Interviewer: The target is a YciI family protein from Pseudomonadota, possibly one domain of it: MFVVNLSYKKPISEIEKQIEAHRAFLDIYYKGGYFLASGAKNPRNGSIILVNSKIKRDTLEKILLEDPFSIEGIADYEIIEFVPSKYAAILADSI

The starting design is an 87-residue minibinder: DLEEFLAAILDELKEMRPDDPDSFIALFRRLIRYALVGKKAAPRGMSPRELSLLREVVRLFVELQDEGSDREARKRKRRKRRRRRRG

What does the site look like?

Designer: It is mostly helical. One target stretch runs from E20 to G32, mixing charges with F25, I28 and Y29, and another runs from D58 to E66. Loops add Y34, I55 and K56. The starting binder has no reliable placement on the target. All structures and binding effects here are computed predictions, not measurements.

Interviewer: Could L36V, in binder helix 2, boost affinity?

Designer: No, predicted binding stays level. With either side chain the binder's position is uncertain, so there are no contacts to interpret.

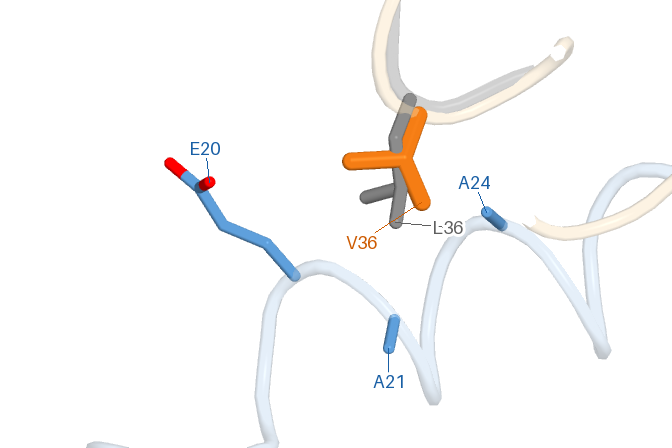
L36V near target E20, A21 and A24, with the old side chain gray, the new one orange and target residues blue. Throughout, dashed lines are the polar contacts of just the one model drawn; the text follows the consensus of the predictions, so the two can differ.

Interviewer: Is L51F, in helix 3, a gain or a loss?

Designer: A predicted loss. The binder still has no settled position, so contacts cannot say why the ring fares worse.

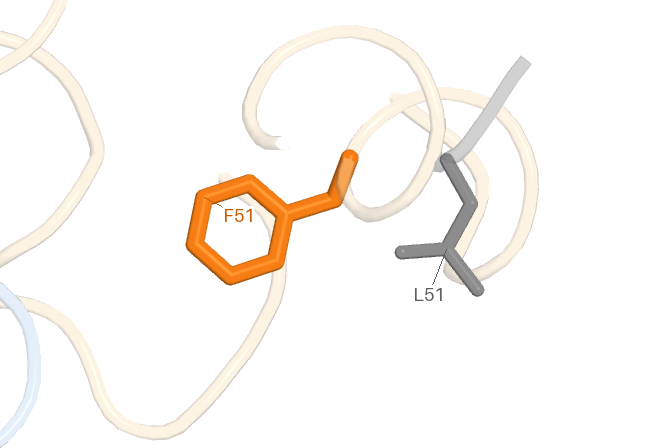
L51F, with the old binder overlaid on the new pose and no target residue close enough to draw.

Interviewer: Suppose V62W and Q65A go into helix 3. What happens?

Designer: Predicted binding decreases. One edit adds bulk and the other removes an amide, but the placement remains unresolved and neither can be singled out.

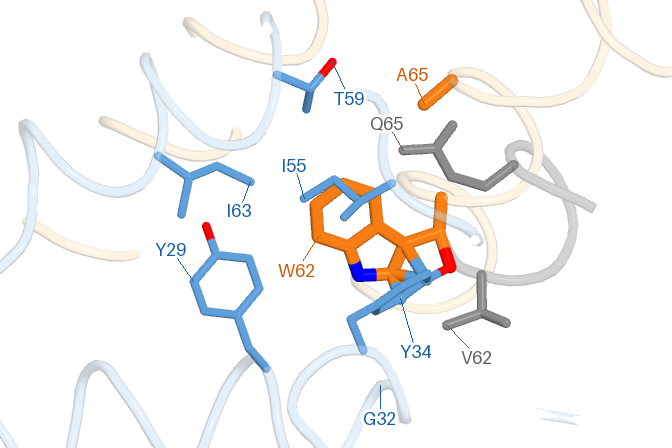
V62W and Q65A near target Y29, Y34, I55 and T59, with the old binder overlaid on the new pose.

Interviewer: Would F24L, K39R and L51D together give a better binder?

Designer: Yes, a better one by prediction, and a defined interface appears. In helix 2, binder R39 forms salt bridges with target E20 and D27 and rests against A24 and R23, despite the latter's like charge. Binder D51 pairs with target K31, while binder L24 makes no lasting contact. Complementary charges plausibly anchor the helices, though no edit is tested alone. All three enter the baseline.

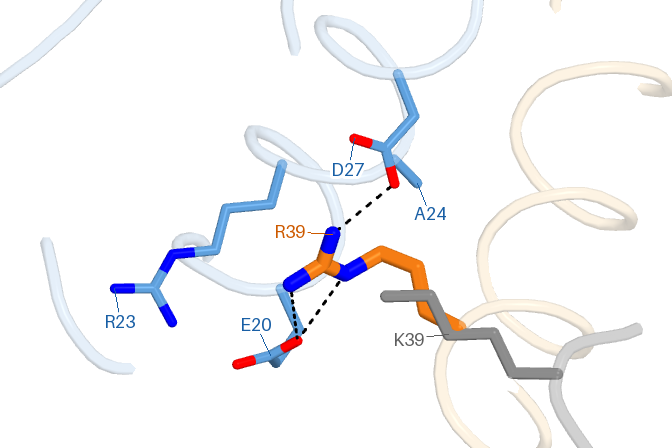
K39R with target E20, R23, A24 and D27.

Interviewer: Could R59I with S69L, both in helix 3, strengthen binding?

Designer: Yes, they likely do, and both carry forward. Binder S69 trades a hydrogen bond to target K62 for leucine packing against D58, T59 and K62. Binder I59 only grazes target G32 and Y34, much as the arginine grazed Y34. Binder Q65 and D66 lose contacts with target T59, and binder R76 loses its salt bridge to target D58. Covering the carbon portions of those polar side chains may outweigh the losses, but the two edits share the credit.

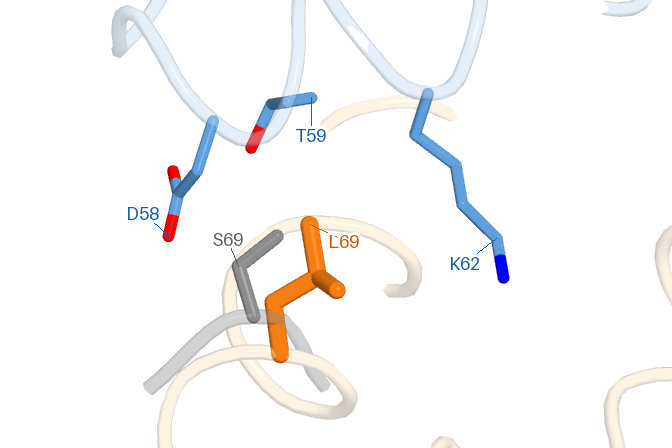
S69L with target D58, T59 and K62.

Interviewer: Does G87R count as a gain or a loss?

Designer: Seemingly a wash in the prediction. Neither residue at the binder's looped tail keeps hold of the target, so the baseline stays.

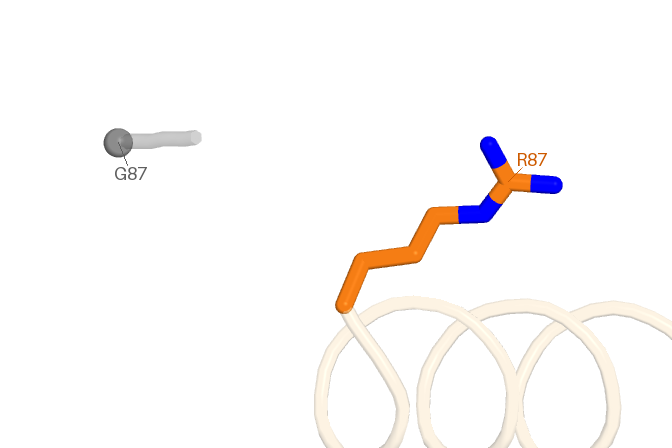
G87R, with the old binder overlaid on the new pose and no target residue within drawing range.

Interviewer: What happens with P21E, in helix 2?

Designer: Predicted binding increases, and the edit is kept. The proline had no persistent contact, whereas the glutamate lies against target K62. Opposite charges probably help, and replacing proline may also affect the helix.

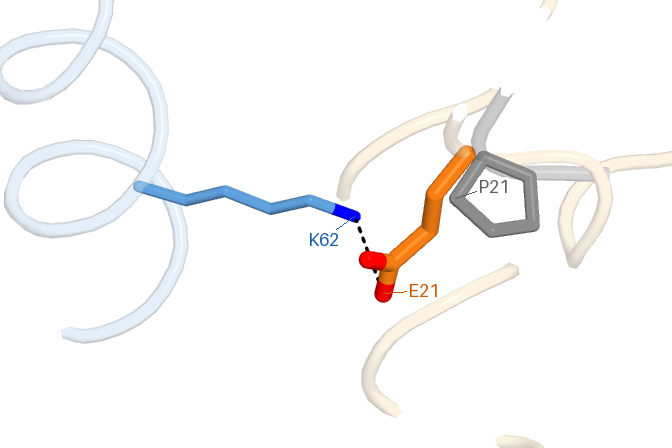
P21E with target K62.

Interviewer: Would A35L, in the same helix, make a better binder?

Designer: Yes, the prediction improves, so it joins the baseline. Alanine made no stable contact, but leucine reaches target I28. Burying that hydrophobic side chain probably pays, even though binder V62 loses its contact with target Y29.

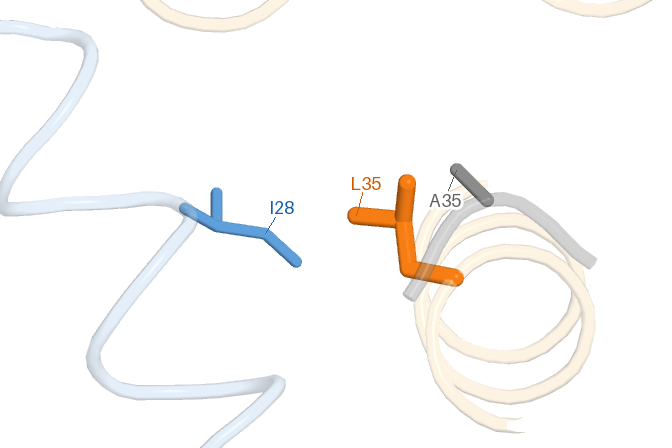
A35L with target I28.

Interviewer: Could V58A with F61Y, in helix 3, raise affinity?

Designer: Yes, they likely raise it, and both are kept. Binder V58 touched target I28, Y29, G32 and Y34, while alanine retains only I28. Binder F61 merely brushed target Y29, while tyrosine packs against target E66 and hydrogen bonds to it. Binder I32 now meets target I28, and binder V62 regains target Y29. Against that, binder R29 loses a salt bridge to target E66, binder D66 loses packing on target T59, and binder R39 sits near target R23's like charge. The smaller residue may let the helices reseat while the hydroxyl finds a partner, but these effects are not separated.

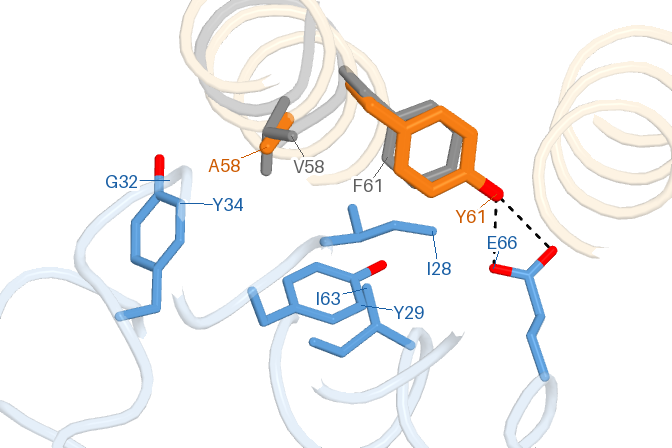
V58A and F61Y with target I28, Y29, G32, Y34 and E66.

Interviewer: And is Y61H a gain or a loss?

Designer: A loss, as modelled, so tyrosine stays. Histidine keeps both the packing and the hydrogen bond with target E66, and binder Q65 adds another bond there, but binder I32 slips off target I28. I infer that hydrogen bonding to E66 is not enough, and that tyrosine's size supports the surrounding fit.

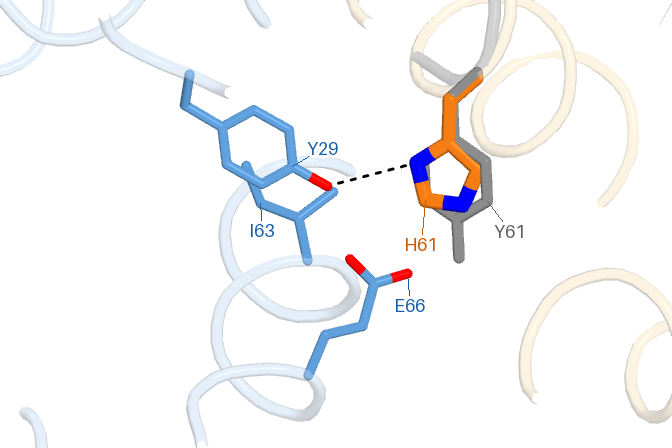
Y61H with target Y29, I63 and E66.

Interviewer: Say L31Y and I32L go into helix 2. What follows?

Designer: Predicted binding drops, and neither is kept. Binder L31 sat against target I28, a contact tyrosine fails to hold. Binder L32 keeps target F25 and I28 and adds A24. Binder R39 loses its salt bridge to target E20, though it also leaves R23. The lost I28 contact and salt bridge are plausible causes, but either edit could be responsible.

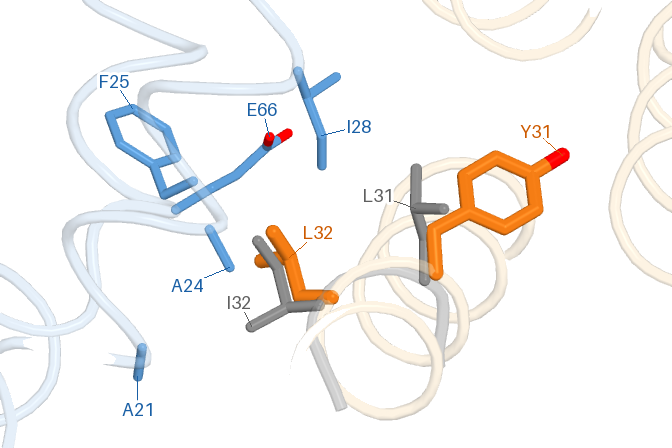
I32L and L31Y with target A21, A24, F25, I28 and E66.

Interviewer: Would R55Q, in helix 3, give a better binder?

Designer: No, an equivalent one is predicted. Both side chains lie against target K31, and removing the positive charge beside that lysine brings no evident benefit. Arginine stays.

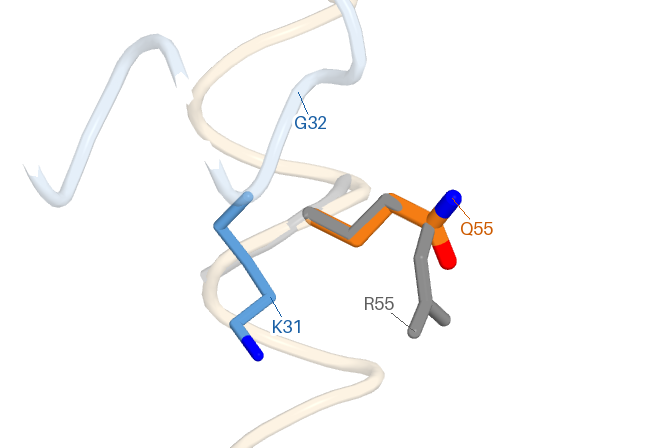
R55Q with target K31 and G32.

Interviewer: Could D66G, further along that helix, boost binding?

Designer: No, it likely stays level. Binder D66 packs against target K56, forms a salt bridge with it and hydrogen bonds to target T59. Glycine just skims T59, and binder D70 ends up near the like charge of target D58. The contacts don't explain why this costs so little. The baseline is unchanged.

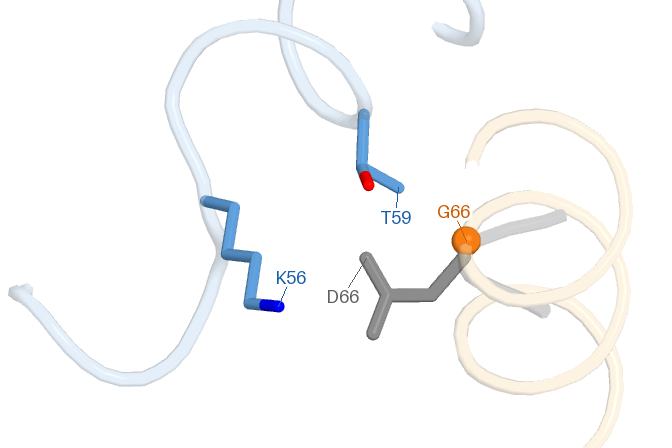
D66G with target K56 and T59.

Interviewer: Are L54V and I59Q, in helix 3, a gain or a loss?

Designer: Seemingly neither in the prediction, so they aren't kept. Binder V54 touches target K31 as the leucine did, and binder M46 joins it. Binder Q59 turns faint contact with target G32 and Y34 into packing and hydrogen bonds to the G32 backbone. Extra contacts need not mean a gain, perhaps because the amide gives up water to make them.

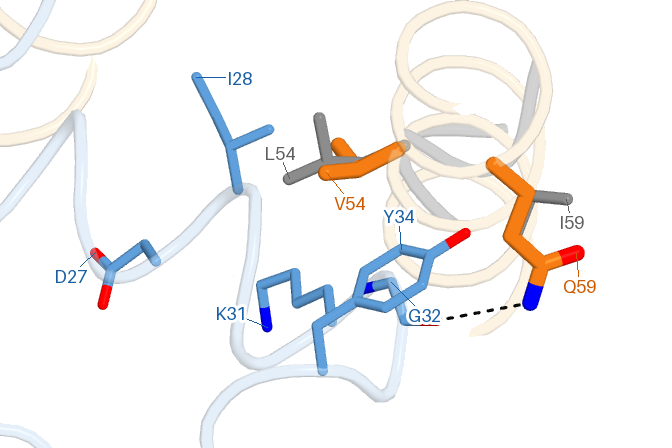
I59Q and L54V with target D27, I28, K31, G32 and Y34.

Interviewer: What happens if L31R, R55K and Y61R come in together?

Designer: Predicted binding falls sharply, and the baseline stands. Binder R31 loses target I28, while binder K55 still touches target K31. Binder R61 swaps tyrosine's contacts for a salt bridge to target E66 and packing on Y29. Binder F28 comes away from target F25 and Y29, and binder R39 from target E20. New contacts, from binder R29 to target L65 and I71 and from binder Q65 to target T59, don't compensate. Disrupted hydrophobic packing is a likely cause, though no single edit can be blamed.

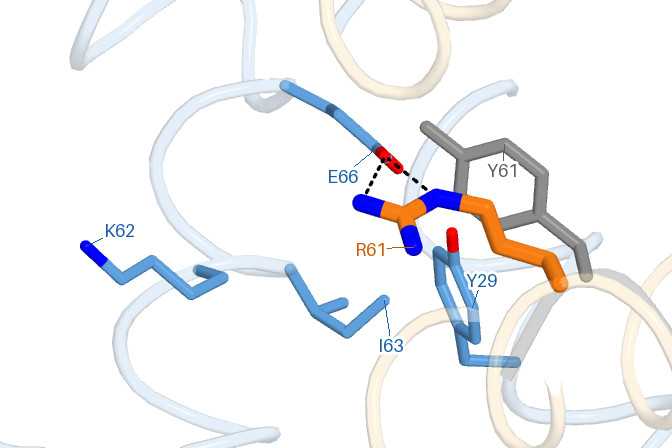
Y61R with target Y29, K62, I63 and E66.

Interviewer: Would Q65N, in helix 3, improve the binder?

Designer: No, it is predicted to be equivalent. The shorter amide still packs against target K62 and hydrogen bonds to it, and binder I32 picks up target A24. Either length seems to serve, and glutamine stays.

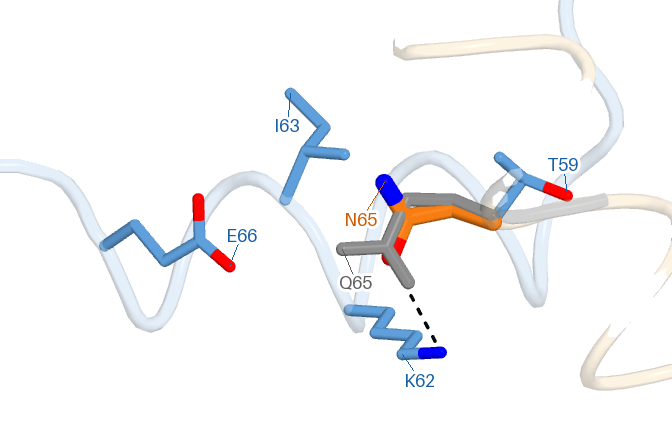
Q65N with target T59, K62, I63 and E66.

Interviewer: Could I59M tighten binding?

Designer: No, predicted binding holds level. Like isoleucine, methionine only brushes target G32 and Y34, suggesting a tolerant edge position. Isoleucine stays.

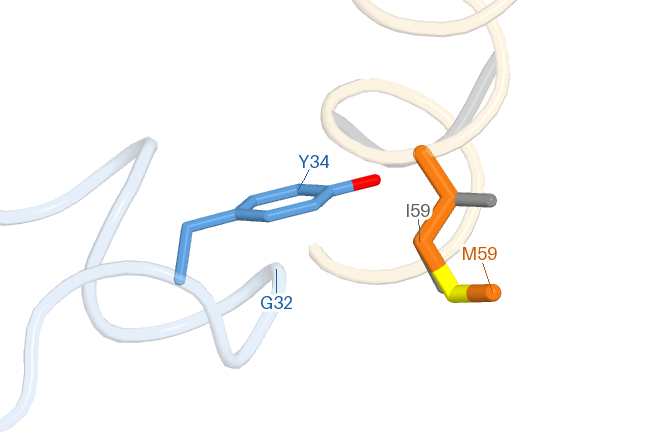
I59M with target G32 and Y34.

Interviewer: Is D66K a gain or a loss?

Designer: A predicted wash, so aspartate stays. Lysine still touches target K56, but like charges replace the salt bridge, and the hydrogen bond to target T59 goes. Together with the glycine round, this suggests those polar contacts contribute little overall.

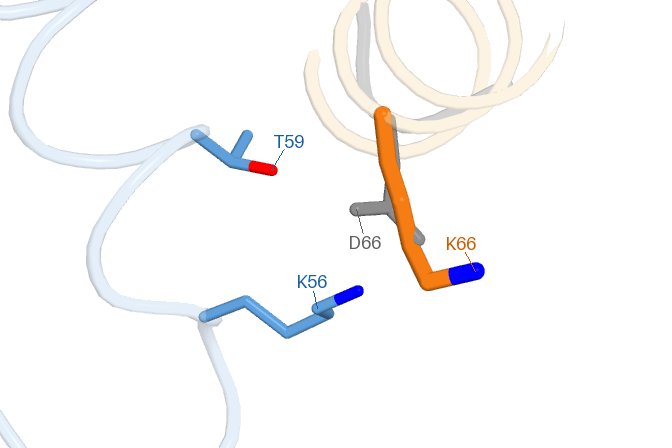
D66K with target K56 and T59.

Interviewer: Which design comes out best?

Designer: The one carrying P21E, F24L, A35L, K39R, L51D, V58A, R59I, F61Y and S69L. Its predicted binding is far better than the start's, with a confidently modelled interface.

Its sequence is: DLEEFLAAILDELKEMRPDDEDSLIALFRRLIRYLLVGRKAAPRGMSPREDSLLREVAILYVELQDEGLDREARKRKRRKRRRRRRG

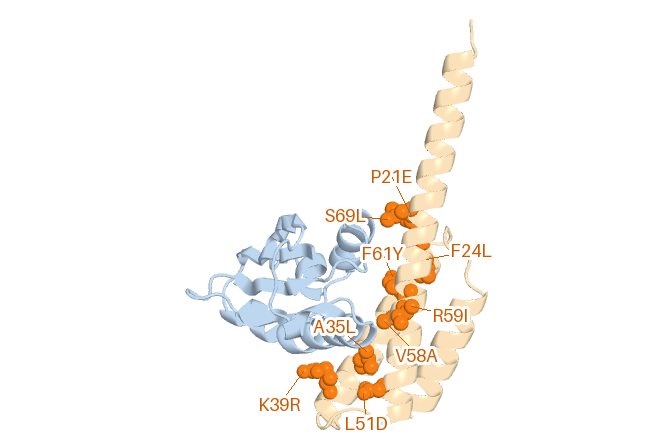
The final complex, with the target pale blue, the binder pale orange and side chains that differ from the start as orange spheres.

Interviewer: So what does this target want from a binder?

Designer: The predictions favor a hydrophobic center around target F25, I28 and Y29, covered by binder F28, L31, I32, L35, A58 and V62. Leucine beats alanine at binder position 35, and tyrosine beats histidine at 61, facing target E66.

Around that center, they favor complementary charges: binder R39 for target E20 and D27, binder D51 for target K31, and binder E21 for target K62. Binder L69 lies across target D58, T59 and K62. Of these, only E21 is tested alone. Binder positions 55, 59, 65 and 66 tolerate the replacements tried against the docked baseline, even where a salt bridge disappears.

They argue against disturbing the central packing to gain a polar contact. Both variants that replace binder L31 lose its contact with target I28, lose binder R39's bridge to target E20, and have weaker predicted binding, although each includes other edits.